Reading substitutions in an antibody against RimO

The target is the MTTase N-terminal domain of ribosomal protein uS12 methylthiotransferase RimO from Shewanella sp.

Target sequence, whose residues carry no prefix: NRIGFVSLGCPKNLVDSERILTQLRIDGYEVTNSYDNADLVIVNTCGFIDAAVEESLDAVREALEENGKVIVTGCLGAKENQIREVHPDVLEITGPHSYEAVLKHVHKYVP

Starting antibody Fv, with heavy (H:) and light (L:) chains each numbered sequentially: VH: EVQLVQSGAEVKKPGSSVKVSCKASGGSLNDISVSWVRQAPGQGLEWMGGIVPVMGYTNYAQKFQGRVTITADESTSTAYMELSSLRSEDTAVYYCARKTLKKGTGFIWGQGTLVTVSS VL: NFMLTQPHSVSESPGKTVTISCTRSSGSIEEKSVYWYQQRPGSAPTTVIYRGNKRPSGVPDRFSGSIDSSSNSASLTISGLKTEDEADYYCQSRDYSTGVWVFGGGTKLTVL

In silico complex, binder last:
């Protein structure tokens, strides 16, 4: 029941991050910032500047490497085809402002 | 077992341009990023710039802004670095370094390309 | 931008342990941005540590990386030193405000 949550510091994602975290806790999930002890990891990406894009992609690679069950959301998630090209093994990719979709995916993979 | 092969050494005159290529061999890689790093004789490593190929985003060190252009061609698994308005102090070995999807690799480095700028 | 300061040279005997420091001049050093490279004379660099403490495949476990937040530094530690470890070592980190990468000045390791 443990969900890893990694956020890449993009101010525009703060509201969605808080909504996701709040609802996960209401639904009975334990939220952690660790990859290893999580049943699923959410990477909340940022595409605001080039450094954030590279770090977002690298954070997804690290999450896949350490855990393997990864959902991508946030600003970079709007570029699903490009992310899937780089990281074909992510479970789901959702764009910004799609916190309901993220929660639906979490319920799907960690009932 | 992917290797990066760079184009061969070049001798250039001041004021000209050089374009160095960096090709993945032994397989195609989806890169997270490609960096270009140079090393003048007897000196340390100096980051010039990089690209995130899937997004086409580039970033350059301030020192090279306006003189360097970094591009990538995903269909040929080749990255390029072009440096214009060459000066004698641009004499260096130029390296590409690729951050790839392959687990446990970090940056993979090309063999280097010596560019000599002399009159 | 910031600077990364490394000692110019270090030396130690085979079988012993050496630690090479990398101190960031301004802003906090971030583990996930720290990389270490080995370069033997006449050769291209190779990555020995990525993202602060991870080893690429093929790098012996006697190589390790760590961060010390209180001194704002990263360290590369090589235990069980071998003569083939004699090389130049560079740290690298990123300025997240601009997205540029910065290299340390390099450290020449001599194995005596």

Every structure and outcome here is computed, and none comes from a measurement.

What does H:M55R + H:T58A + H:T105F do to the starting design? The mutant ranks far worse and is dropped. Originally H:M55 in CDR-H2 rests against V53, L76, K79 and Q82, while the two threonines make little or no contact. Arginine may suit that partly nonpolar patch poorly, but the mutant cannot be placed reliably, so the cause stays open.

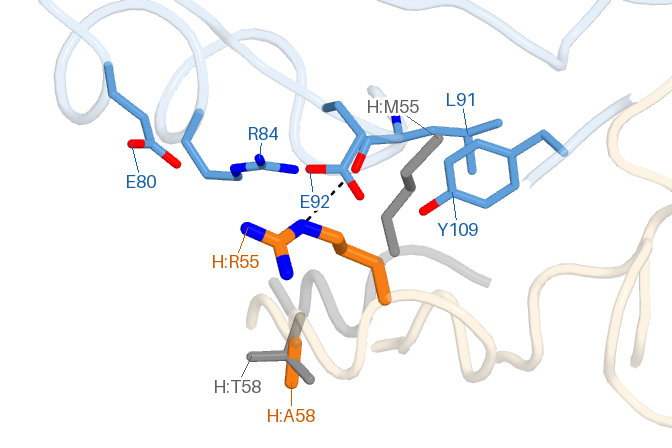
H:M55R + H:T58A near target E80, R84 and E92, with the old binder overlaid on the new pose, old side chains gray, new ones orange and target residues blue. The close-ups each come from a single predicted structure, whose polar contacts are dashed; the text goes by what most predictions agree on, which may be fewer bonds.

How does H:V54M + H:N59Y + L:Y50N fare? Predicted affinity decreases sharply. In the starting design H:V54 lies against Q82, E85 and V86, H:N59 grazes D50, and framework residue L:Y50 hydrogen-bonds to E65. No trustworthy binding mode emerges to show which change matters.

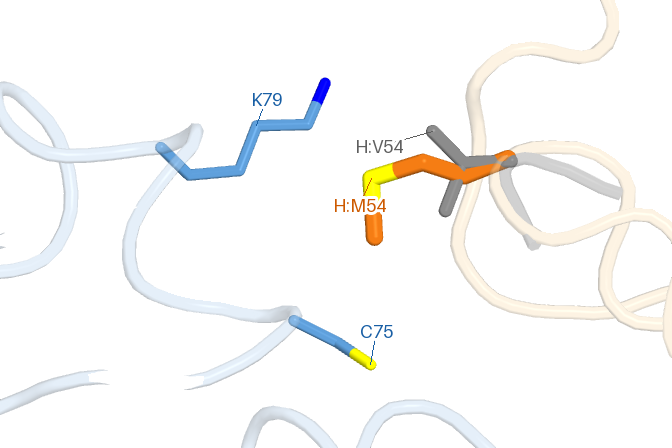
H:V54M near C75 and K79, with the old binder overlaid on the new pose.

What about H:N59K alone, in CDR-H2? The ranking is essentially unchanged, and the starting design remains the running best. A lysine near acidic D50 might form a salt bridge, but this one finds no lasting partner.

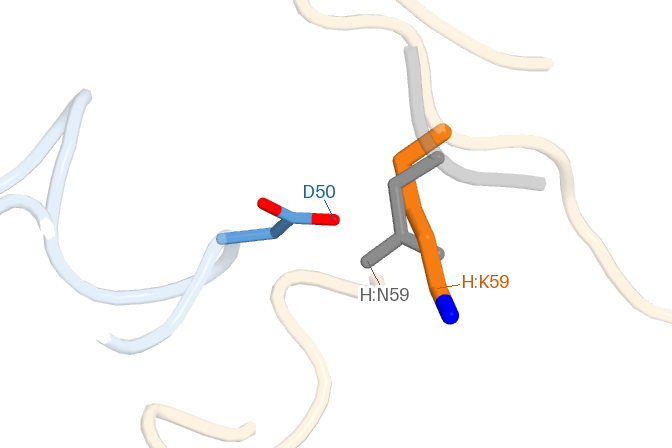
H:N59K beside target D50.

Where does H:M55R + H:L101I + L:T98V land? It ranks far worse. Besides H:M55, it alters H:L101, which sits against V86 and H87, and L:T98, which has no stable contact. This mutant also lacks a dependable pose, casting suspicion on the recurring arginine without isolating it.

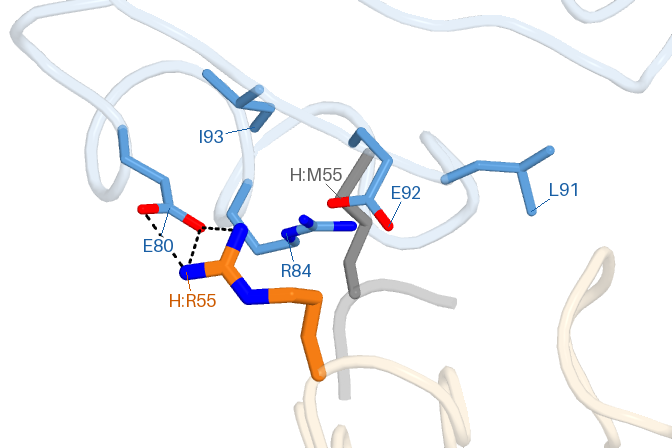
H:M55R near E80, R84 and E92, with the old binder overlaid on the new pose.

What happens with H:K103P in CDR-H3? The substitution is computed to be unfavorable. Proline touches E65 as lysine does, but the salt bridge from L:K32 to E62 and the hydrogen bond from L:Y35 to D58 disappear. A stiffer loop may seat the antibody differently.

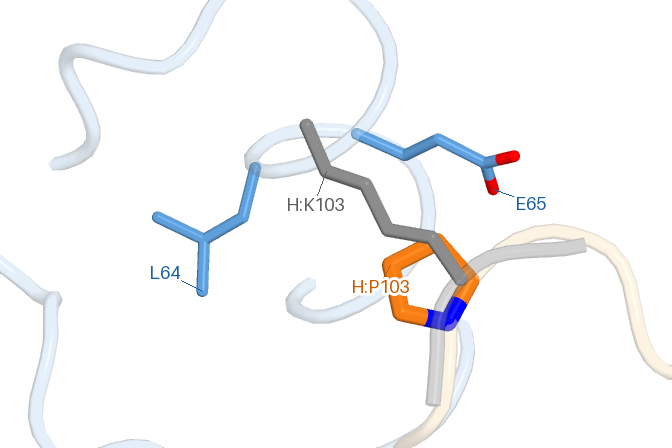
H:K103P beside L64 and E65.

How does the interface respond to H:I32W + L:R51K? The pair is predicted to weaken binding, and the pose moves. Tryptophan loses isoleucine's packing against L57 and R61. In CDR-L2, arginine's salt bridges to E55, D58 and E62 give way to lysine's with E65 and E66, close to positively charged R61. Either change could be responsible.

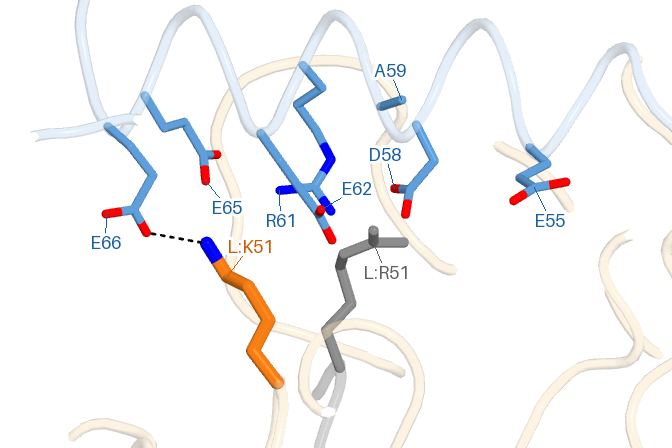
L:R51K among E55, D58, R61, E62, E65 and E66.

What does a larger ring, H:Y57W, do in CDR-H2? The mutant ranks about level and is not kept. Tryptophan retains contact with D50 and V53 and reaches I49, but losses elsewhere, including the hydrogen bond from L:Y96 to E55, may offset that.

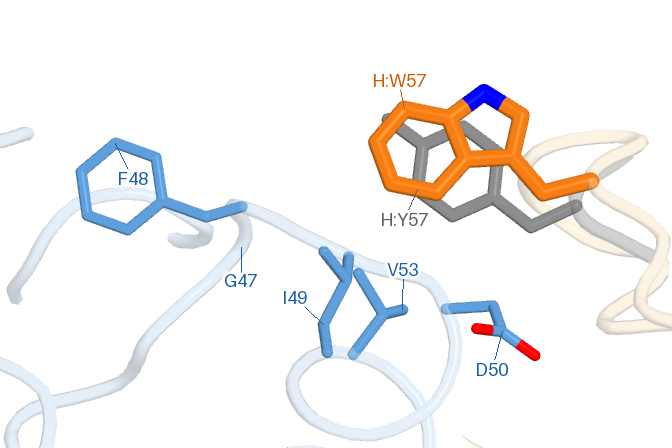
H:Y57W beside I49, D50 and V53.

What comes of H:L29I + H:M55I + H:L101V? Predicted affinity increases, and this becomes the running best. Position H:29 still has no stable contact, H:I55 keeps only V53 of methionine's partners, and H:V101 still meets V86 and H87. The contacts do not explain the gain, and no single substitution can be credited.

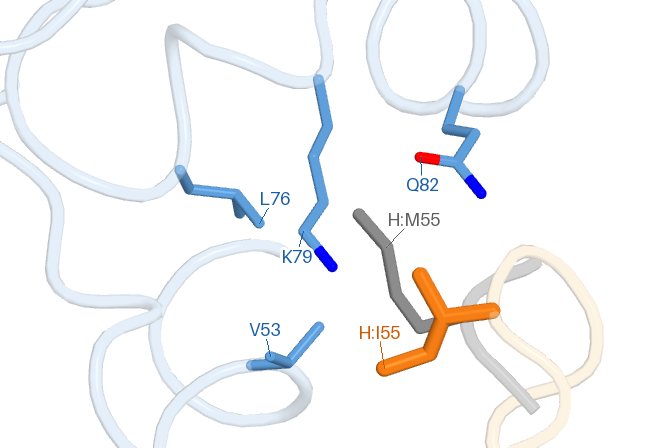
H:M55I with V53, L76, K79 and Q82.

On that background, how does H:D31T + H:V101N do? It ranks better, and both substitutions are carried forward. Position H:31 only brushes V86 either way, while H:N101 gives up H87, stays against V86 and adds a hydrogen bond to its backbone. That bond may help, as may removing a negative charge near an acidic target.

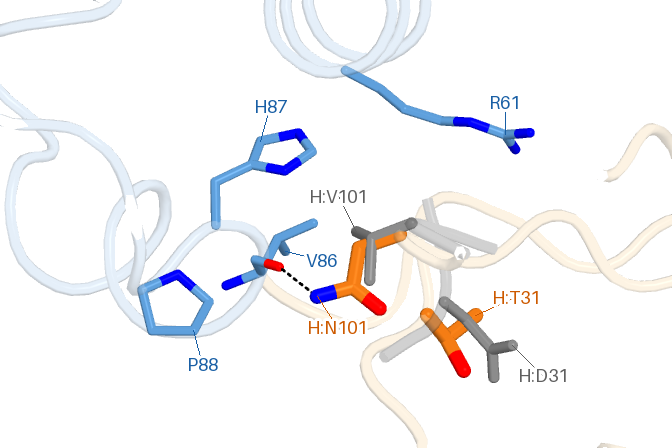
H:D31T + H:V101N around R61, V86 and H87.

What is the effect of L:R94Y in CDR-L3? Predicted affinity holds about steady, so arginine stays. Tyrosine preserves the hydrogen bond to the A51 backbone but loses the salt bridge to E54. That bridge appears dispensable here, perhaps because the heavy chain also engages E54.

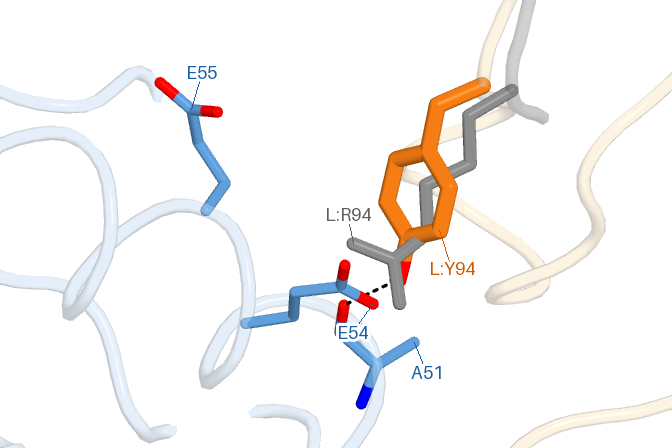
L:R94Y beside A51, E54 and E55.

And the combination H:I55R + L:R94Y? It is computed to be unfavorable. Since L:R94Y alone is neutral, H:I55R is the likely cause, although arginine keeps the V53 contact and adds a salt bridge to D50 and a hydrogen bond to Q82. Fitting a long charged side chain here may cost more than those bonds return, and H:T100 and H:T105 each lose a hydrogen bond to R61.

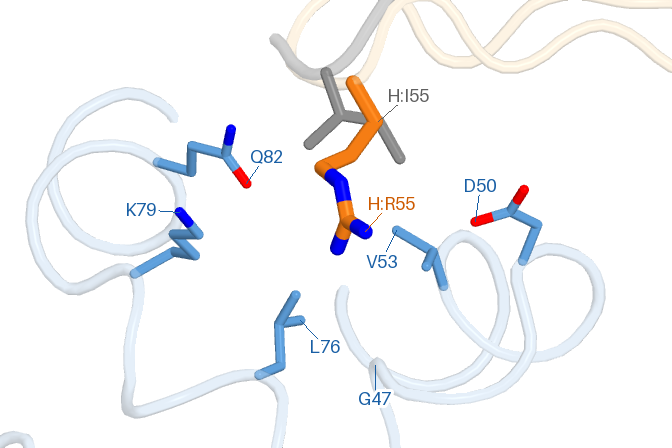
H:I55R with D50, V53 and Q82.

What does a smaller side chain, H:Y57N, do? It ranks slightly better and joins the running best. Asparagine touches V53 where tyrosine leans on D50 and A51. Elsewhere L:R94 gains a salt bridge to E55 and L:W101 a hydrogen bond to E54, so removing the ring may let CDR-L3 settle against the acidic helix.

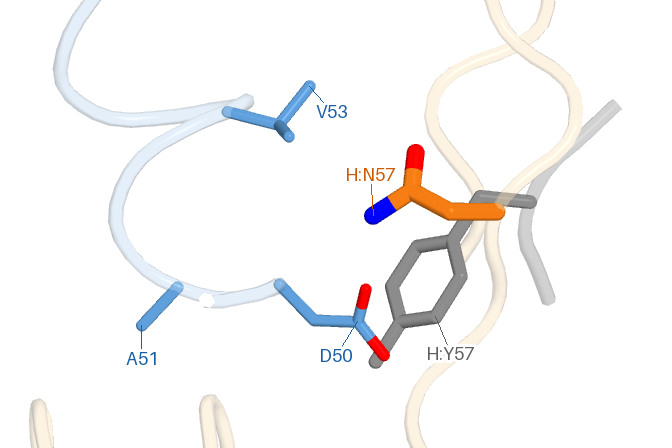
H:Y57N beside D50, A51 and V53.

How does L:K54N + L:R94N compare? It is predicted to weaken binding greatly. L:K54 forms salt bridges with E62 and E66, whereas asparagine scarcely reaches E62. At L:94 the salt bridge to E55 becomes a hydrogen bond. Removing two positive charges from this acidic contact is the probable cost, though their shares are unknown.

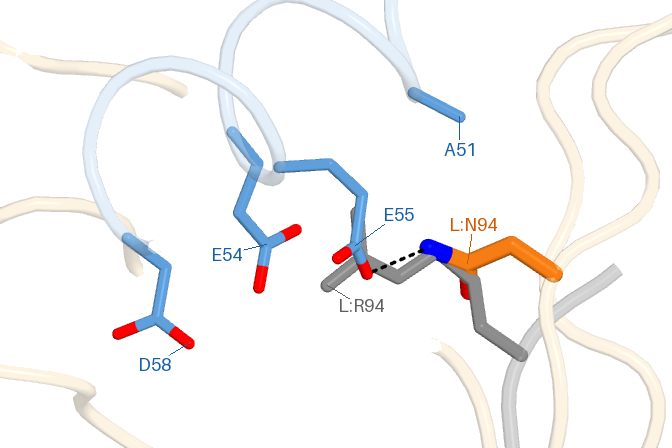
L:R94N with A51, E54, E55 and D58.

What follows from H:I32H in CDR-H1? The mutant ranks far worse. Isoleucine fits against L57, D58 and R61; histidine keeps the first two and hydrogen-bonds to D58, but loses R61. A polar ring seems a poor replacement for a compact aliphatic group against this helix, even with an added bond.

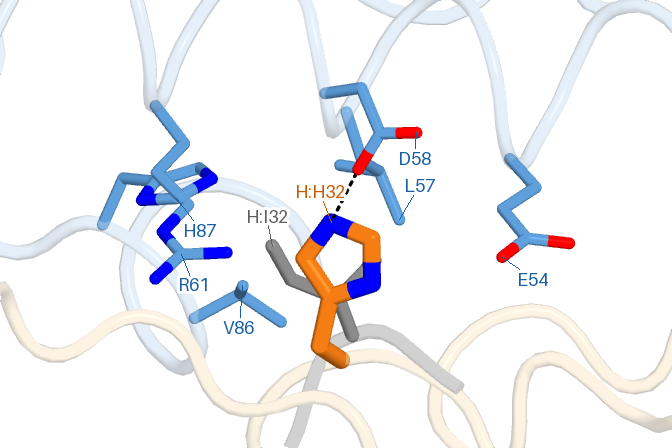
H:I32H among L57, D58 and R61.

What about H:N30V, in the same loop? Predicted affinity decreases. Asparagine hydrogen-bonds to the E85 backbone and touches V86. Valine rests against both residues, but its side chain cannot make that bond, which plausibly accounts for the decline.

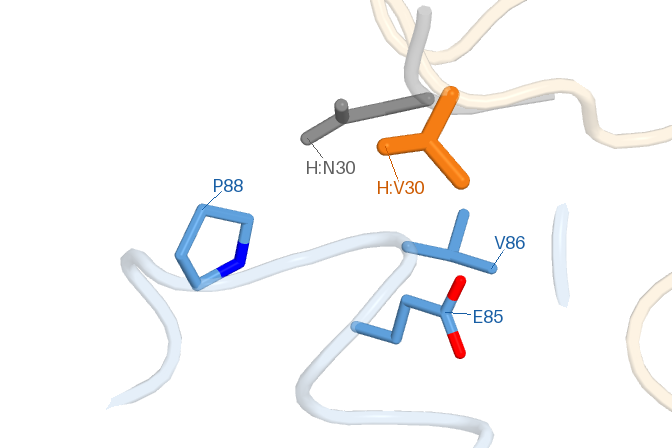
H:N30V beside E85, V86 and P88.

Where does H:N101F + L:R51N rank? It falls far below the running best. Phenylalanine spreads across R61, V86 and H87 but forfeits the hydrogen bond to the V86 backbone. L:N51 loses the salt bridges to E55, D58 and E62. The lost charge looks costly, although the two effects cannot be separated.

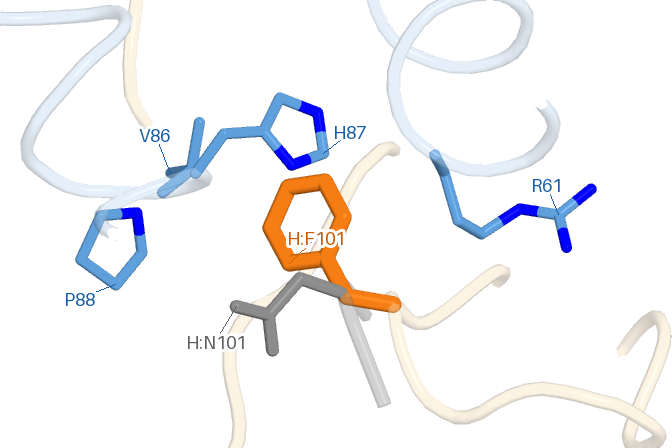
H:N101F with R61, V86 and H87.

What does H:V54Q + H:K103N + H:T105E bring? The mutant is computed to be unfavorable. H:Q54 lets go of Q82, H:N103 loses lysine's hydrogen bond to the L64 backbone, and H:E105 loses threonine's bonds to R61. The backbones of H:T100 and H:K102 also release R61, suggesting a looser CDR-H3 grip, perhaps worsened by the added negative charge.

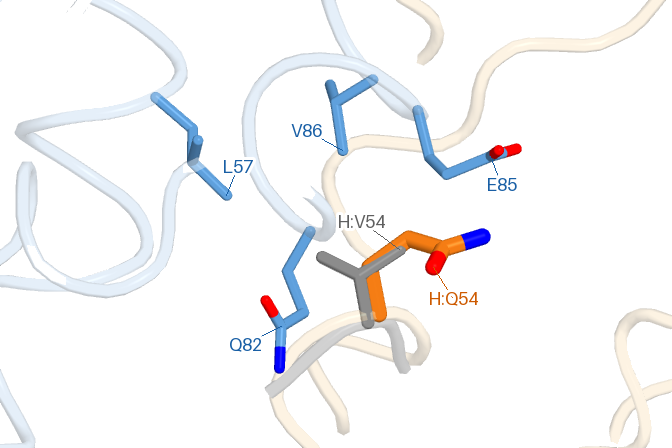
H:V54Q near Q82, E85 and V86.

How does H:N30H + H:T100W + L:R94K turn out? It ranks worse. Histidine keeps the bond to the E85 backbone, and lysine pairs with E54 in place of E55. Tryptophan, however, loses the backbone hydrogen bond from H:100 to R61, and neighboring backbone bonds to R61 and E65 go too. Its bulk may distort CDR-H3, but it is not tested alone.

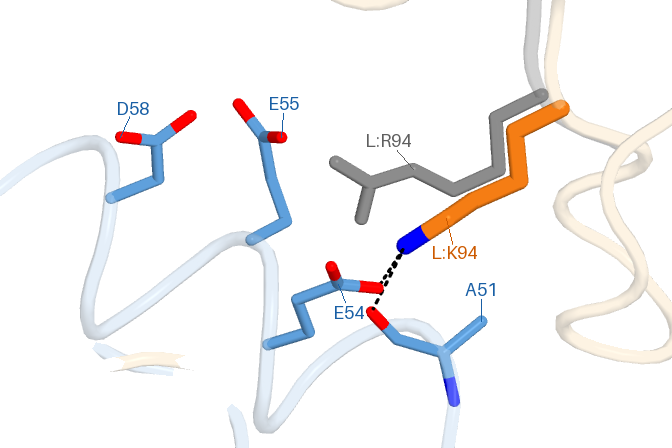
L:R94K beside A51, E54 and E55.

The best design overall carries H:L29I + H:D31T + H:M55I + H:Y57N + H:L101N, with the light chain unchanged. It ranks far better than the start, and its interface is predicted with moderate confidence.

Its sequence: VH: EVQLVQSGAEVKKPGSSVKVSCKASGGSINTISVSWVRQAPGQGLEWMGGIVPVIGNTNYAQKFQGRVTITADESTSTAYMELSSLRSEDTAVYYCARKTNKKGTGFIWGQGTLVTVSS VL: NFMLTQPHSVSESPGKTVTISCTRSSGSIEEKSVYWYQQRPGSAPTTVIYRGNKRPSGVPDRFSGSIDSSSNSASLTISGLKTEDEADYYCQSRDYSTGVWVFGGGTKLTVL

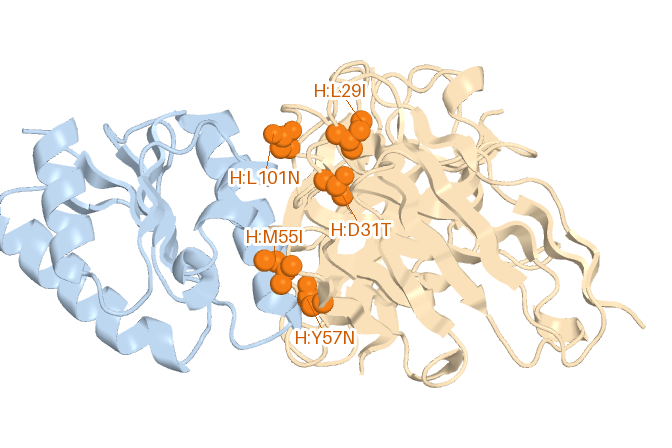
The whole final complex, with the target pale blue, the binder pale orange and side chains that differ from the start as orange spheres.

Against this target, the predictions favor positive side chains facing the acidic helix: H:K99 at E54 and D58, L:R51 at E55, D58 and E62, L:K54 at E62 and E66, and L:K32 at E62. L:R94 adds to this array, though tyrosine is tolerated there in an earlier background.

They also favor compact nonpolar residues at H:32, against L57 and R61, and at H:54 and H:55, against the surface from V53 to Q82 and V86. Asparagines at H:30 and H:101 suit the backbone of E85 and V86, and asparagine has a slight edge at H:57. CDR-H3 is best left able to hydrogen-bond with R61, L64 and E65.

The predictions argue against arginine at H:55, rings at H:32, valine at H:30, proline at H:103 and, on the evidence of combined substitutions, removing the positive charges of CDR-L2. A new salt bridge or hydrogen bond should always be weighed against the contacts it displaces.